Student: What are we starting from? Here is the target, single-stranded DNA-binding protein: MNKILIIGNLGSDPEMRYTPSGSSVTSFTVATNRRYRTSDGENREETEWFRISAWNRLAETCNQYLQRGSKVYVEGRLTTRTYVGNDGQTRVSLDVNASEVRFIDSRNASSSGPSSAGSDSNFSQQPGSFGEEETSEVEDDLPW

And the starting minibinder: SNYFSAEEIEFYKDLFTMNKKDLEEYIEELRREAEAGDEEAAAELRREEENYAAMEAFIADLDALQ

This is the structural model for those sequences.
């Protein structure tokens, strides 16, 4: 059994391709972040990048509803590849053939309109508090 | 662009070929369980056999683009 489950944010808009017979695939990247402390007491933050491929019906759904910064749950099979980067170094690609992609609510509830009676000063200084995504800086050496 | 590059064709062929091989092992496990009378395994087997056939069809589509 080979199965990976990840939650993260899209690093790029989905890109969709078709075959002449009508099969399709959609590709995008997902970043996962983790923080931890080393045994030396240093705080570290690590980001892992995954290349996600979804095909046929899932490809259509992903291409229609996802964009850079979208938060998703992805389930699929992990394959690793080695490749030579632009600088000549061997690098590893973490490729996931998705069997399931779920869209995690990233704040479209603000348009829901039931009077959540916000006695709130939330508009004073919080435009960035909902969906400020750290995805504007896509790394150069991603495998594609 | 909706067109596959030659590099993309090879990438997806390799990806789906490896996933298809992994699925073969899982399908064999499901077959043994279904033959032993596990009805949940029999239902899952049918779904995964359909998935396997779809992977084969997609790989063939990619081969035709070369």
């Amino acid at each position: 059994m080979n199965k990976i489950l990840i939650i993260g944010n899209l690093g790029s808009d989905p890109e969709m391709r078709y075959t002449p017979s009508g099969s399709s695939v959609t590709s995008f990247t997902v970043a996962t972040n983790r923080r931890y402390r080393t045994s030396d007491g240093e705080n570290r933050e690590e980001t892992e990048w995954f290349r996600i491929s979804a095909w046929n019906r899932l490809a259509e759904t992903c291409n229609q509803y996802l964009q850079r910064g979208s938060k998703v749950y992805v389930e699929g099979r992990l394959t690793t590849r080695t490749y030579v980067g632009n600088d000549g170094q061997t690098r590893v690609s973490l490729d996931v053939n998705a069997s399931e992609v779920r869209f995690i609510d990233s704040r479209n509830a603000s348009s829901s309109g039931p009077s959540s009676a916000g006695s709130d000063s939330n508009f004073s200084q919080q435009p960035g508090s909902f969906g400020e995504e750290e995805t504007s800086e896509v790394e150069d050496d991603l495998p594609w | 662009s909706n067109y596959f590059s030659a590099e993309e064709i090879e990438f997806y062929k390799d990806l789906f070929t490896m996933n298809k091989k992994d699925l073969e092992e899982y399908i064999e496990e499901l077959r043994r369980e279904a033959e032993a009378g596990d009805e949940e395994a029999a239902a899952e087997l049918r779904r995964e056999e359909e998935n396997y056939a779809a992977m084969e069809a997609f790989i063939a589509d990619l081969d035709a683009l070369q």

Tutor: The structures and effects we discuss are a model's predictions, plausible but never measured. The binder's two helices lie across the target's strands. Its opening loop runs beside target Arg17 and Tyr18, helix 1 reaches from target Val25 to Asn97, and helix 2 covers target Trp55 and the turn around Pro20. Each variant mutates the best binder so far, the parent.

Student: Binder Tyr12 in helix 1 rests on target Val25, and Phe58 in helix 2 on target Ser23 and Val25. What about threonine in place of Tyr12 and glutamine in place of Phe58?

Tutor: That variant is predicted to bind much worse, with no reliable pose. Losing two rings probably uncovers a hydrophobic patch, though their effects can't be separated.

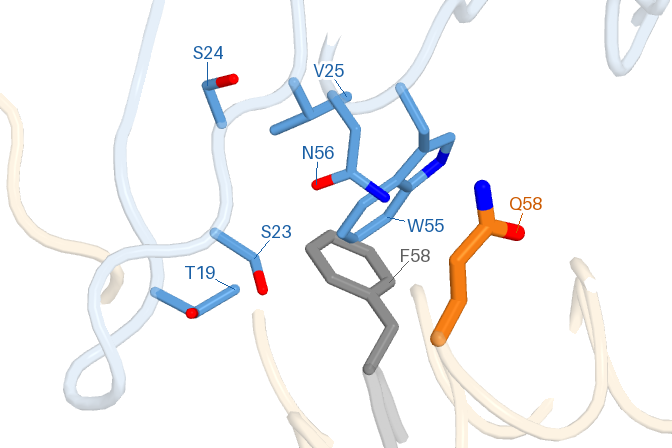
Glutamine in place of Phe58 near target Ser23 and Val25, with the old side chain gray, the new orange and target residues blue. These views use one predicted model apiece and draw its polar contacts as dashes; some don't hold up in repeat predictions, and the text doesn't count them.

Student: And glutamate in place of Tyr12 alone, over target Val25?

Tutor: The modelled interaction gets far weaker, and the binder's placement is uncertain. A charged group likely makes a poor cover for valine.

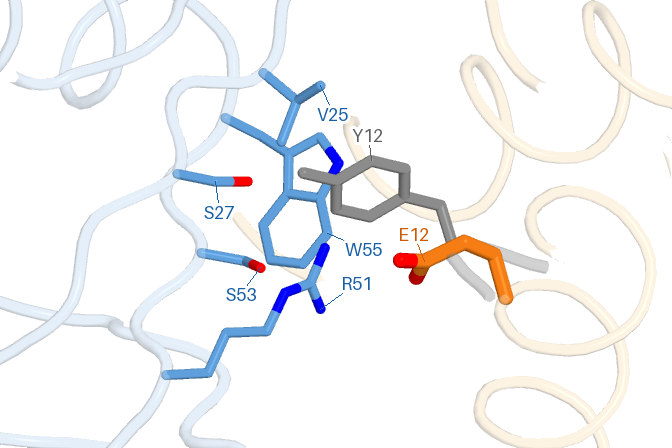
Glutamate in place of Tyr12, near target Val25 and Arg51.

Student: Binder Ser1 makes a backbone hydrogen bond to target Arg17. What does lysine in its place do?

Tutor: It is expected to reduce affinity. No dependable pose emerges, so repulsion from the arginine is only a guess.

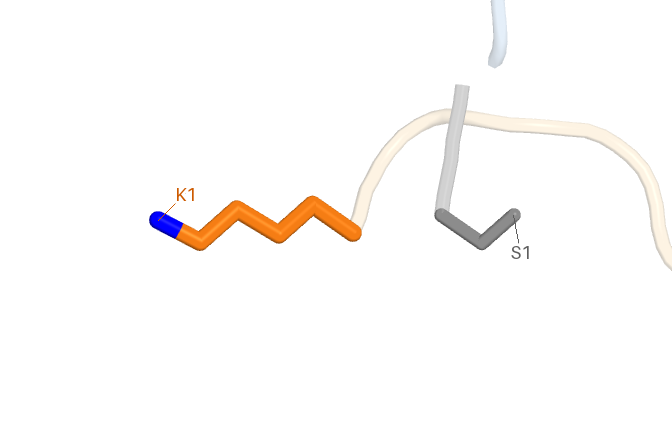
Lysine in place of Ser1, with no target residue close enough to draw.

Student: In helix 2, Asn51 grazes target Trp55 and Leu62 grazes target Thr19. How about methionine in place of Asn51 and tyrosine in place of Leu62?

Tutor: The calculation disfavors the pair and settles on no pose. Such faint original contacts don't explain why.

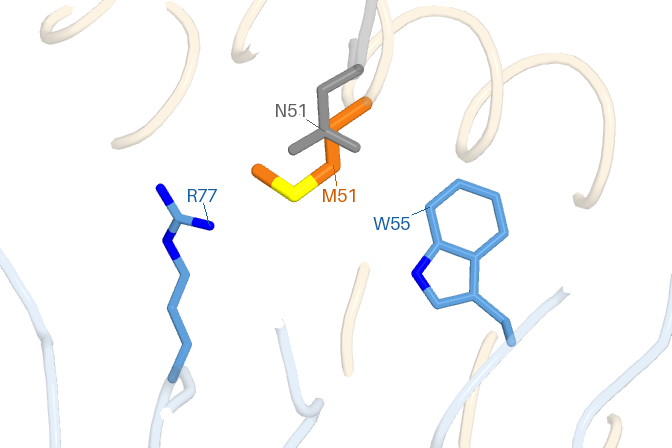
Methionine in place of Asn51, overlaid on the parent's pose near target Trp55 and Arg77.

Student: What about arginine in place of Glu7, a helix 1 residue without lasting target contact?

Tutor: Predicted affinity is about unchanged, so the parent stays. The arginine reaches target Pro143 and Trp144, but binder Phe16 and Asn19 lose contacts, perhaps offsetting that.

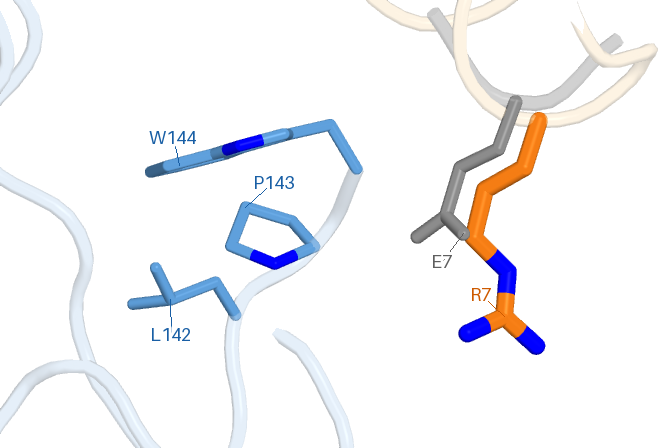
Arginine in place of Glu7, near target Pro143 and Trp144.

Student: Binder Asn2 pairs backbones with target Tyr18, while Phe11 in helix 1 lies against target Arg51, Arg81 and Asp95. Suppose we put glutamate in place of Asn2 and asparagine in place of Phe11?

Tutor: The modelled interaction holds about level, and neither is kept. Both new residues only brush the target, but binder Tyr12, Leu15 and Asn19 find new contacts that may compensate.

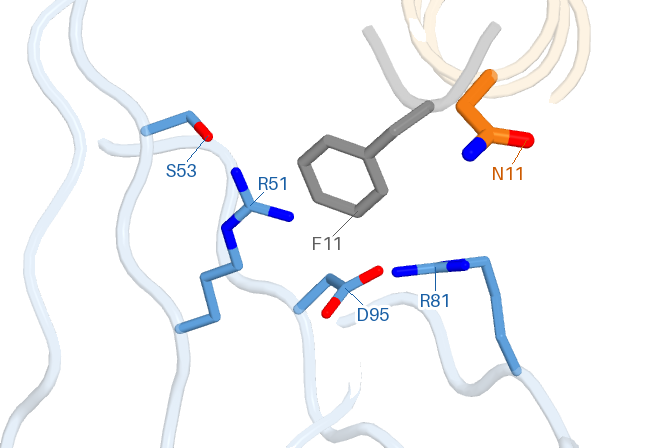
Asparagine in place of Phe11, near target Arg51, Arg81 and Asp95.

Student: Then glycine in place of Phe11, by those arginines, with tyrosine in place of Phe58, on target Ser23 and Val25?

Tutor: This variant is predicted to bind worse and lacks a convincing pose. Glycine may loosen the helix, or the added hydroxyl may fit poorly.

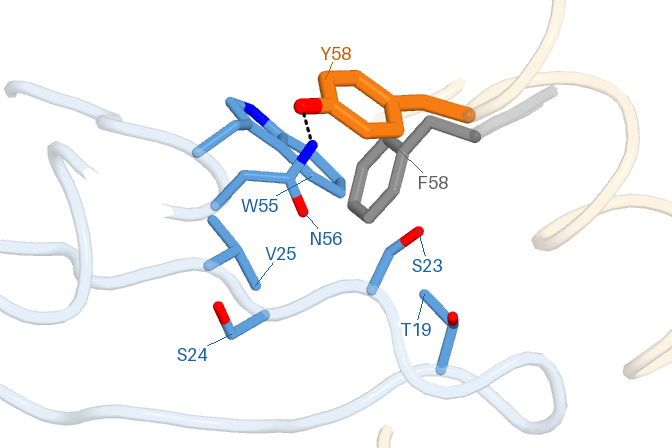
Tyrosine in place of Phe58, near target Ser23 and Val25.

Student: Along helix 1, Phe16 touches target Trp55 and Asn97, and Asn19 touches target Arg77 and Asn97. What of asparagine in place of Phe16 and tyrosine in place of Asn19?

Tutor: Together they are expected to reduce affinity, and the pose is unresolved. Lost packing against the tryptophan or crowding by the tyrosine could be responsible.

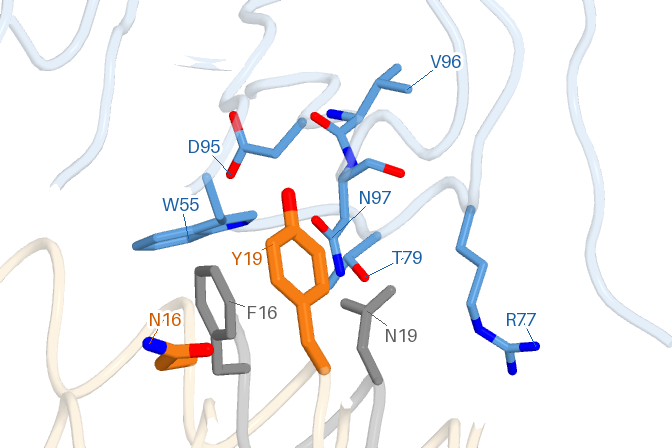
Tyrosine in place of Asn19 and asparagine in place of Phe16, near target Trp55, Arg77 and Asn97.

Student: And histidine in place of Asn2, beside target Tyr18, with asparagine in place of Phe58, over target Val25?

Tutor: The modelled interaction weakens, leaving no trustworthy pose. Every Phe58 replacement has been disfavored, suggesting that its plain ring suits this patch, although each came with another mutation.

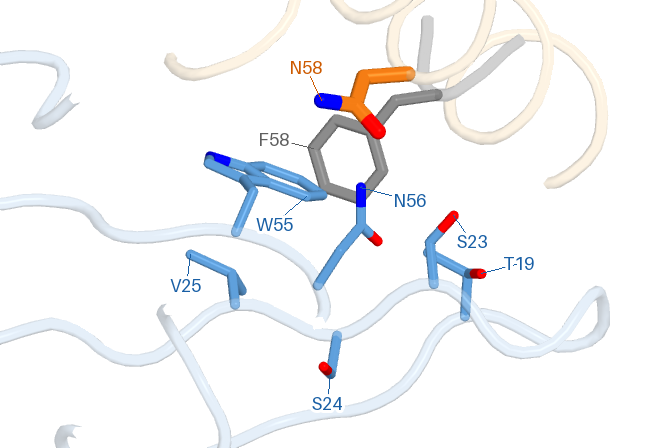
Asparagine in place of Phe58, near target Ser23 and Val25.

Student: Leu15 in helix 1 leans on target Asn97. What happens with phenylalanine in its place?

Tutor: This variant is predicted to bind much better and becomes the parent. The ring keeps target Asn97 and adds Ser53, Asp95 and Val96. Its broad, flat face probably fills space over the strands that leucine leaves open.

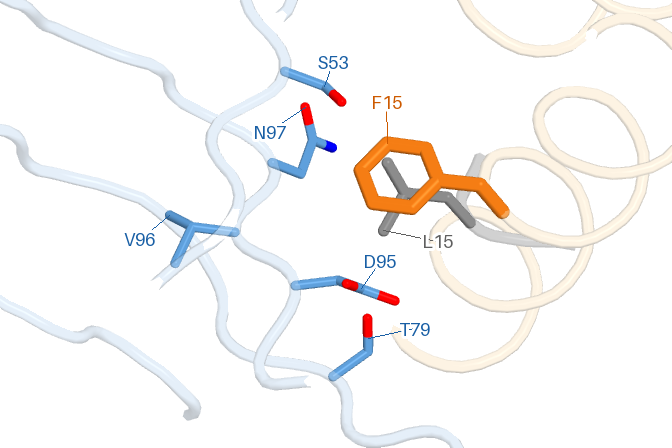
Phenylalanine in place of Leu15, near target Ser53, Asp95, Val96 and Asn97.

Student: Binder Tyr12 now touches target Val25 and hydrogen-bonds to Ser53, while binder Asn19 meets target Asn97. What about valine in place of Tyr12 and tyrosine in place of Asn19?

Tutor: The calculation strongly disfavors them and offers no firm pose. A small hydrophobic residue may be unable to replace Tyr12, though the other mutation could share the blame.

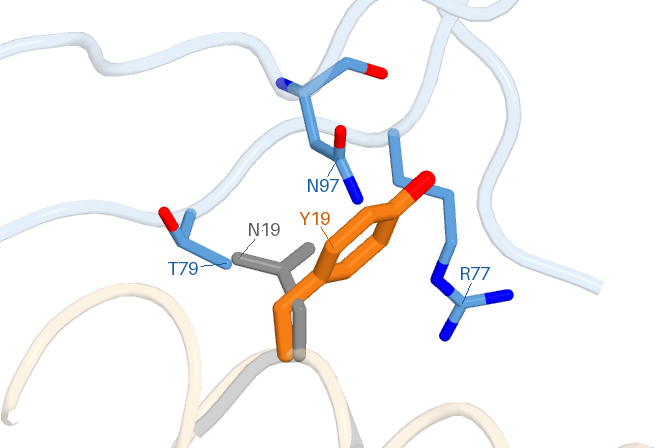
Tyrosine in place of Asn19, overlaid on the parent's pose near target Arg77, Thr79 and Asn97.

Student: The loop's Tyr3 rests on target Pro20, and Ala54 in helix 2 on target Trp55. How do histidine in place of Tyr3 and glycine in place of Ala54 fare?

Tutor: They are expected to reduce affinity. The histidine makes a backbone hydrogen bond to target Arg17, and the glycine hardly reaches the tryptophan. Binder Asn2 loses its backbone pairing, so a shifted loop may be the cost.

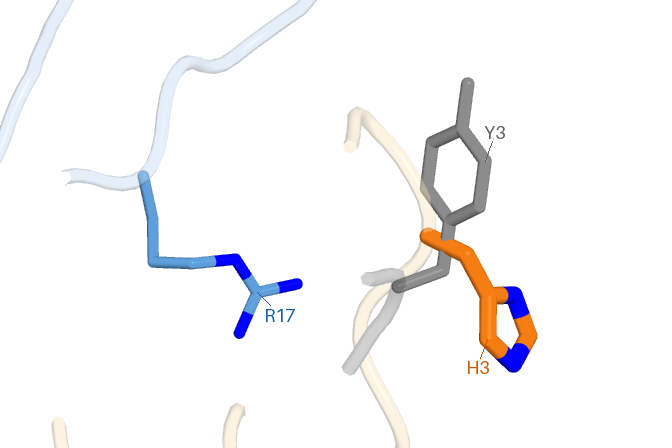
Histidine in place of Tyr3 near target Arg17, with the parent overlaid on the new pose.

Student: What about tyrosine in place of both Asn2, paired with target Tyr18, and Phe11, against target Arg51 and Arg81?

Tutor: The modelled interaction gets stronger, and both carry forward. Binder Tyr2 keeps the pairing and also touches target Met16. Binder Tyr11 stays against the arginines and hydrogen-bonds to target Asp95. Either could help, since each adds to existing contacts.

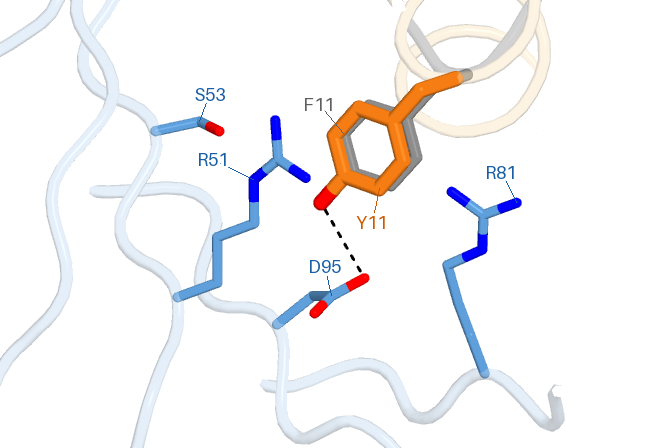
Tyrosine in place of Phe11, near target Arg51, Arg81 and Asp95.

Student: Met18 in helix 1 contacts target Thr79. Suppose arginine takes its place, with glycine in place of Ala54, on target Trp55?

Tutor: The pair is expected to enhance affinity, giving a new parent. Binder Arg18 forms a salt bridge with target Asp95 and a hydrogen bond to the Thr80 backbone, despite the like charge of target Arg81 nearby. The glycine only skims the tryptophan. The new polar bonds may explain the gain, but neither mutation appears alone.

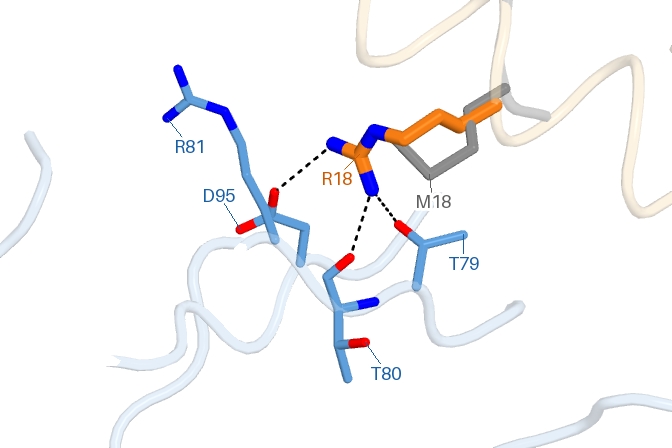
Arginine in place of Met18, near target Thr80, Arg81 and Asp95.

Student: And tyrosine in place of Ala43, in helix 2, which has no regular target partner?

Tutor: Predicted binding is essentially the same, so it isn't adopted. The tyrosine finds no partner either.

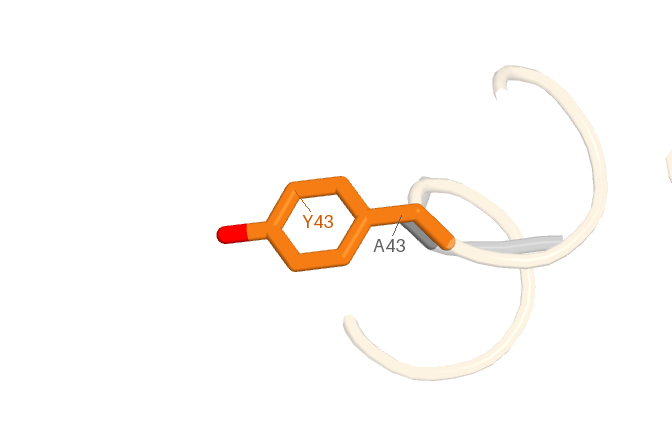
Tyrosine in place of Ala43, with no target residue close enough to draw.

Student: Lys13 in helix 1 and Glu44 in helix 2 also lack stable target contacts. What about isoleucine in place of Lys13 and histidine in place of Glu44?

Tutor: That variant is predicted to bind worse. Neither newcomer engages the target, yet binder Tyr2 loses its backbone pairing and Phe4 leaves target Val25, suggesting an indirect effect on how the binder sits.

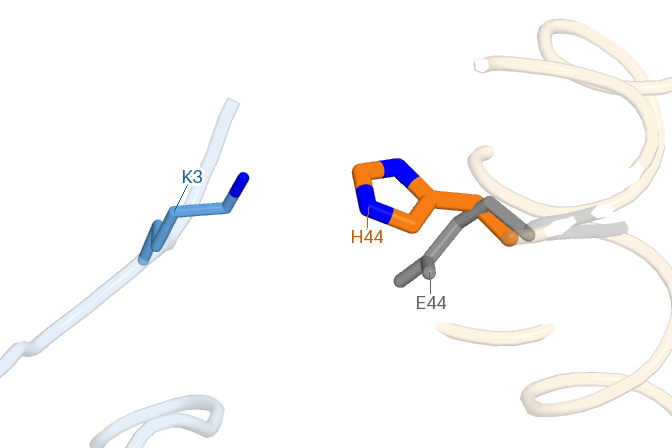
Histidine in place of Glu44 near target Lys3, with the parent overlaid on the new pose.

Student: Glu8 in helix 1 forms a salt bridge with target Arg17, close to Glu15. Binder Tyr12 covers target Val25 and now hydrogen-bonds to Arg51. What of arginine in place of Glu8 and asparagine in place of Tyr12?

Tutor: The modelled interaction becomes much weaker, without a credible pose. That matches every other loss of Tyr12, and reversing the charge beside target Arg17 may add to it.

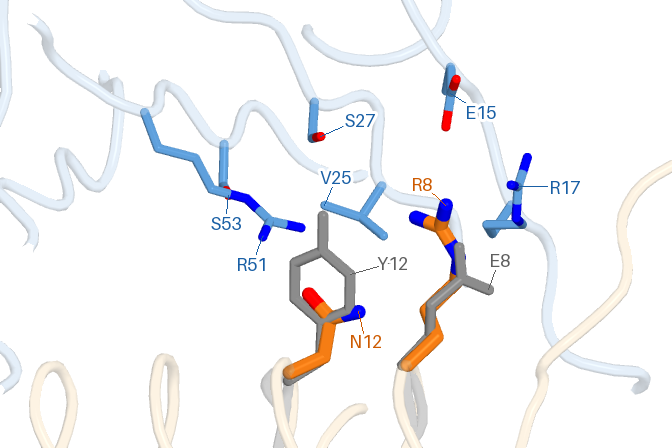
Asparagine in place of Tyr12 and arginine in place of Glu8, overlaid on the parent's pose near target Arg17, Val25 and Arg51.

Student: How about tyrosine in place of Ala43 with histidine in place of Glu44, both off the interface?

Tutor: Expected affinity hardly moves, and the parent stays. Neither makes lasting contact. This hints that losing binder Lys13 lies behind the earlier setback involving Glu44.

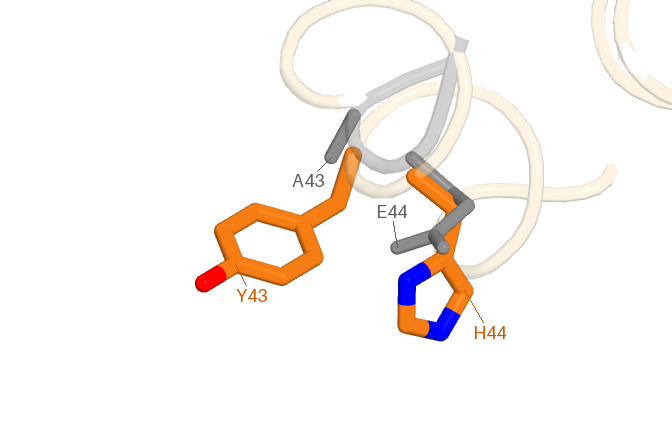
Tyrosine in place of Ala43 and histidine in place of Glu44, with no target residue close enough to draw.

Student: Which design comes out best overall?

Tutor: The one carrying Tyr2, Tyr11, Phe15, Arg18 and Gly54, predicted to bind much better than the start, with a confidently modelled interface: SYYFSAEEIEYYKDFFTRNKKDLEEYIEELRREAEAGDEEAAAELRREEENYAGMEAFIADLDALQ

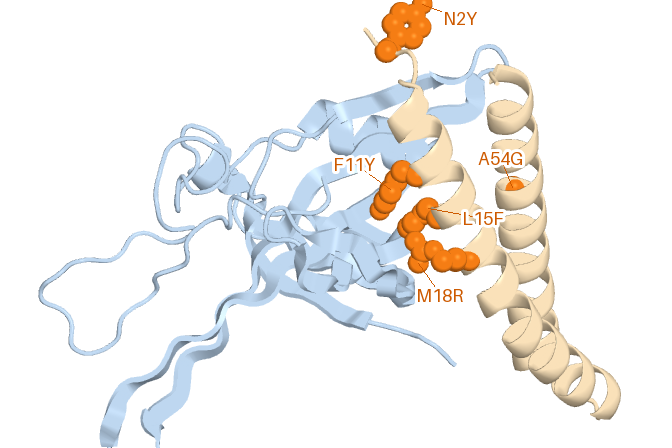
The final complex, with the target pale blue, the binder pale orange and mutated side chains as orange spheres.

Student: So what does this target want from a binder?

Tutor: The predictions favor aromatic rings laid across its strands. The clearest cases are binder Phe15, over target Ser53 and Asp95 to Asn97, and binder Tyr12, on target Val25. Paired mutations give softer support for binder Phe58 and Phe16, for Tyr2 along target Tyr18, and for hydrogen-bond donors, Tyr11 and Arg18, facing target Asp95. The best model also retains binder Phe4 packed on target Arg17 to Thr19, binder Glu8 bridging to that arginine, and binder Asp61 hydrogen-bonded to target Thr19, Ser21 and Ser23.

The calculation disfavors trading binder Tyr12 or Phe58 for smaller or more polar residues, as well as variants that pull the opening loop and Phe4 out of their contacts together. Binder positions 43 and 44 appear to offer little, though a residue off the interface is not automatically safe to change.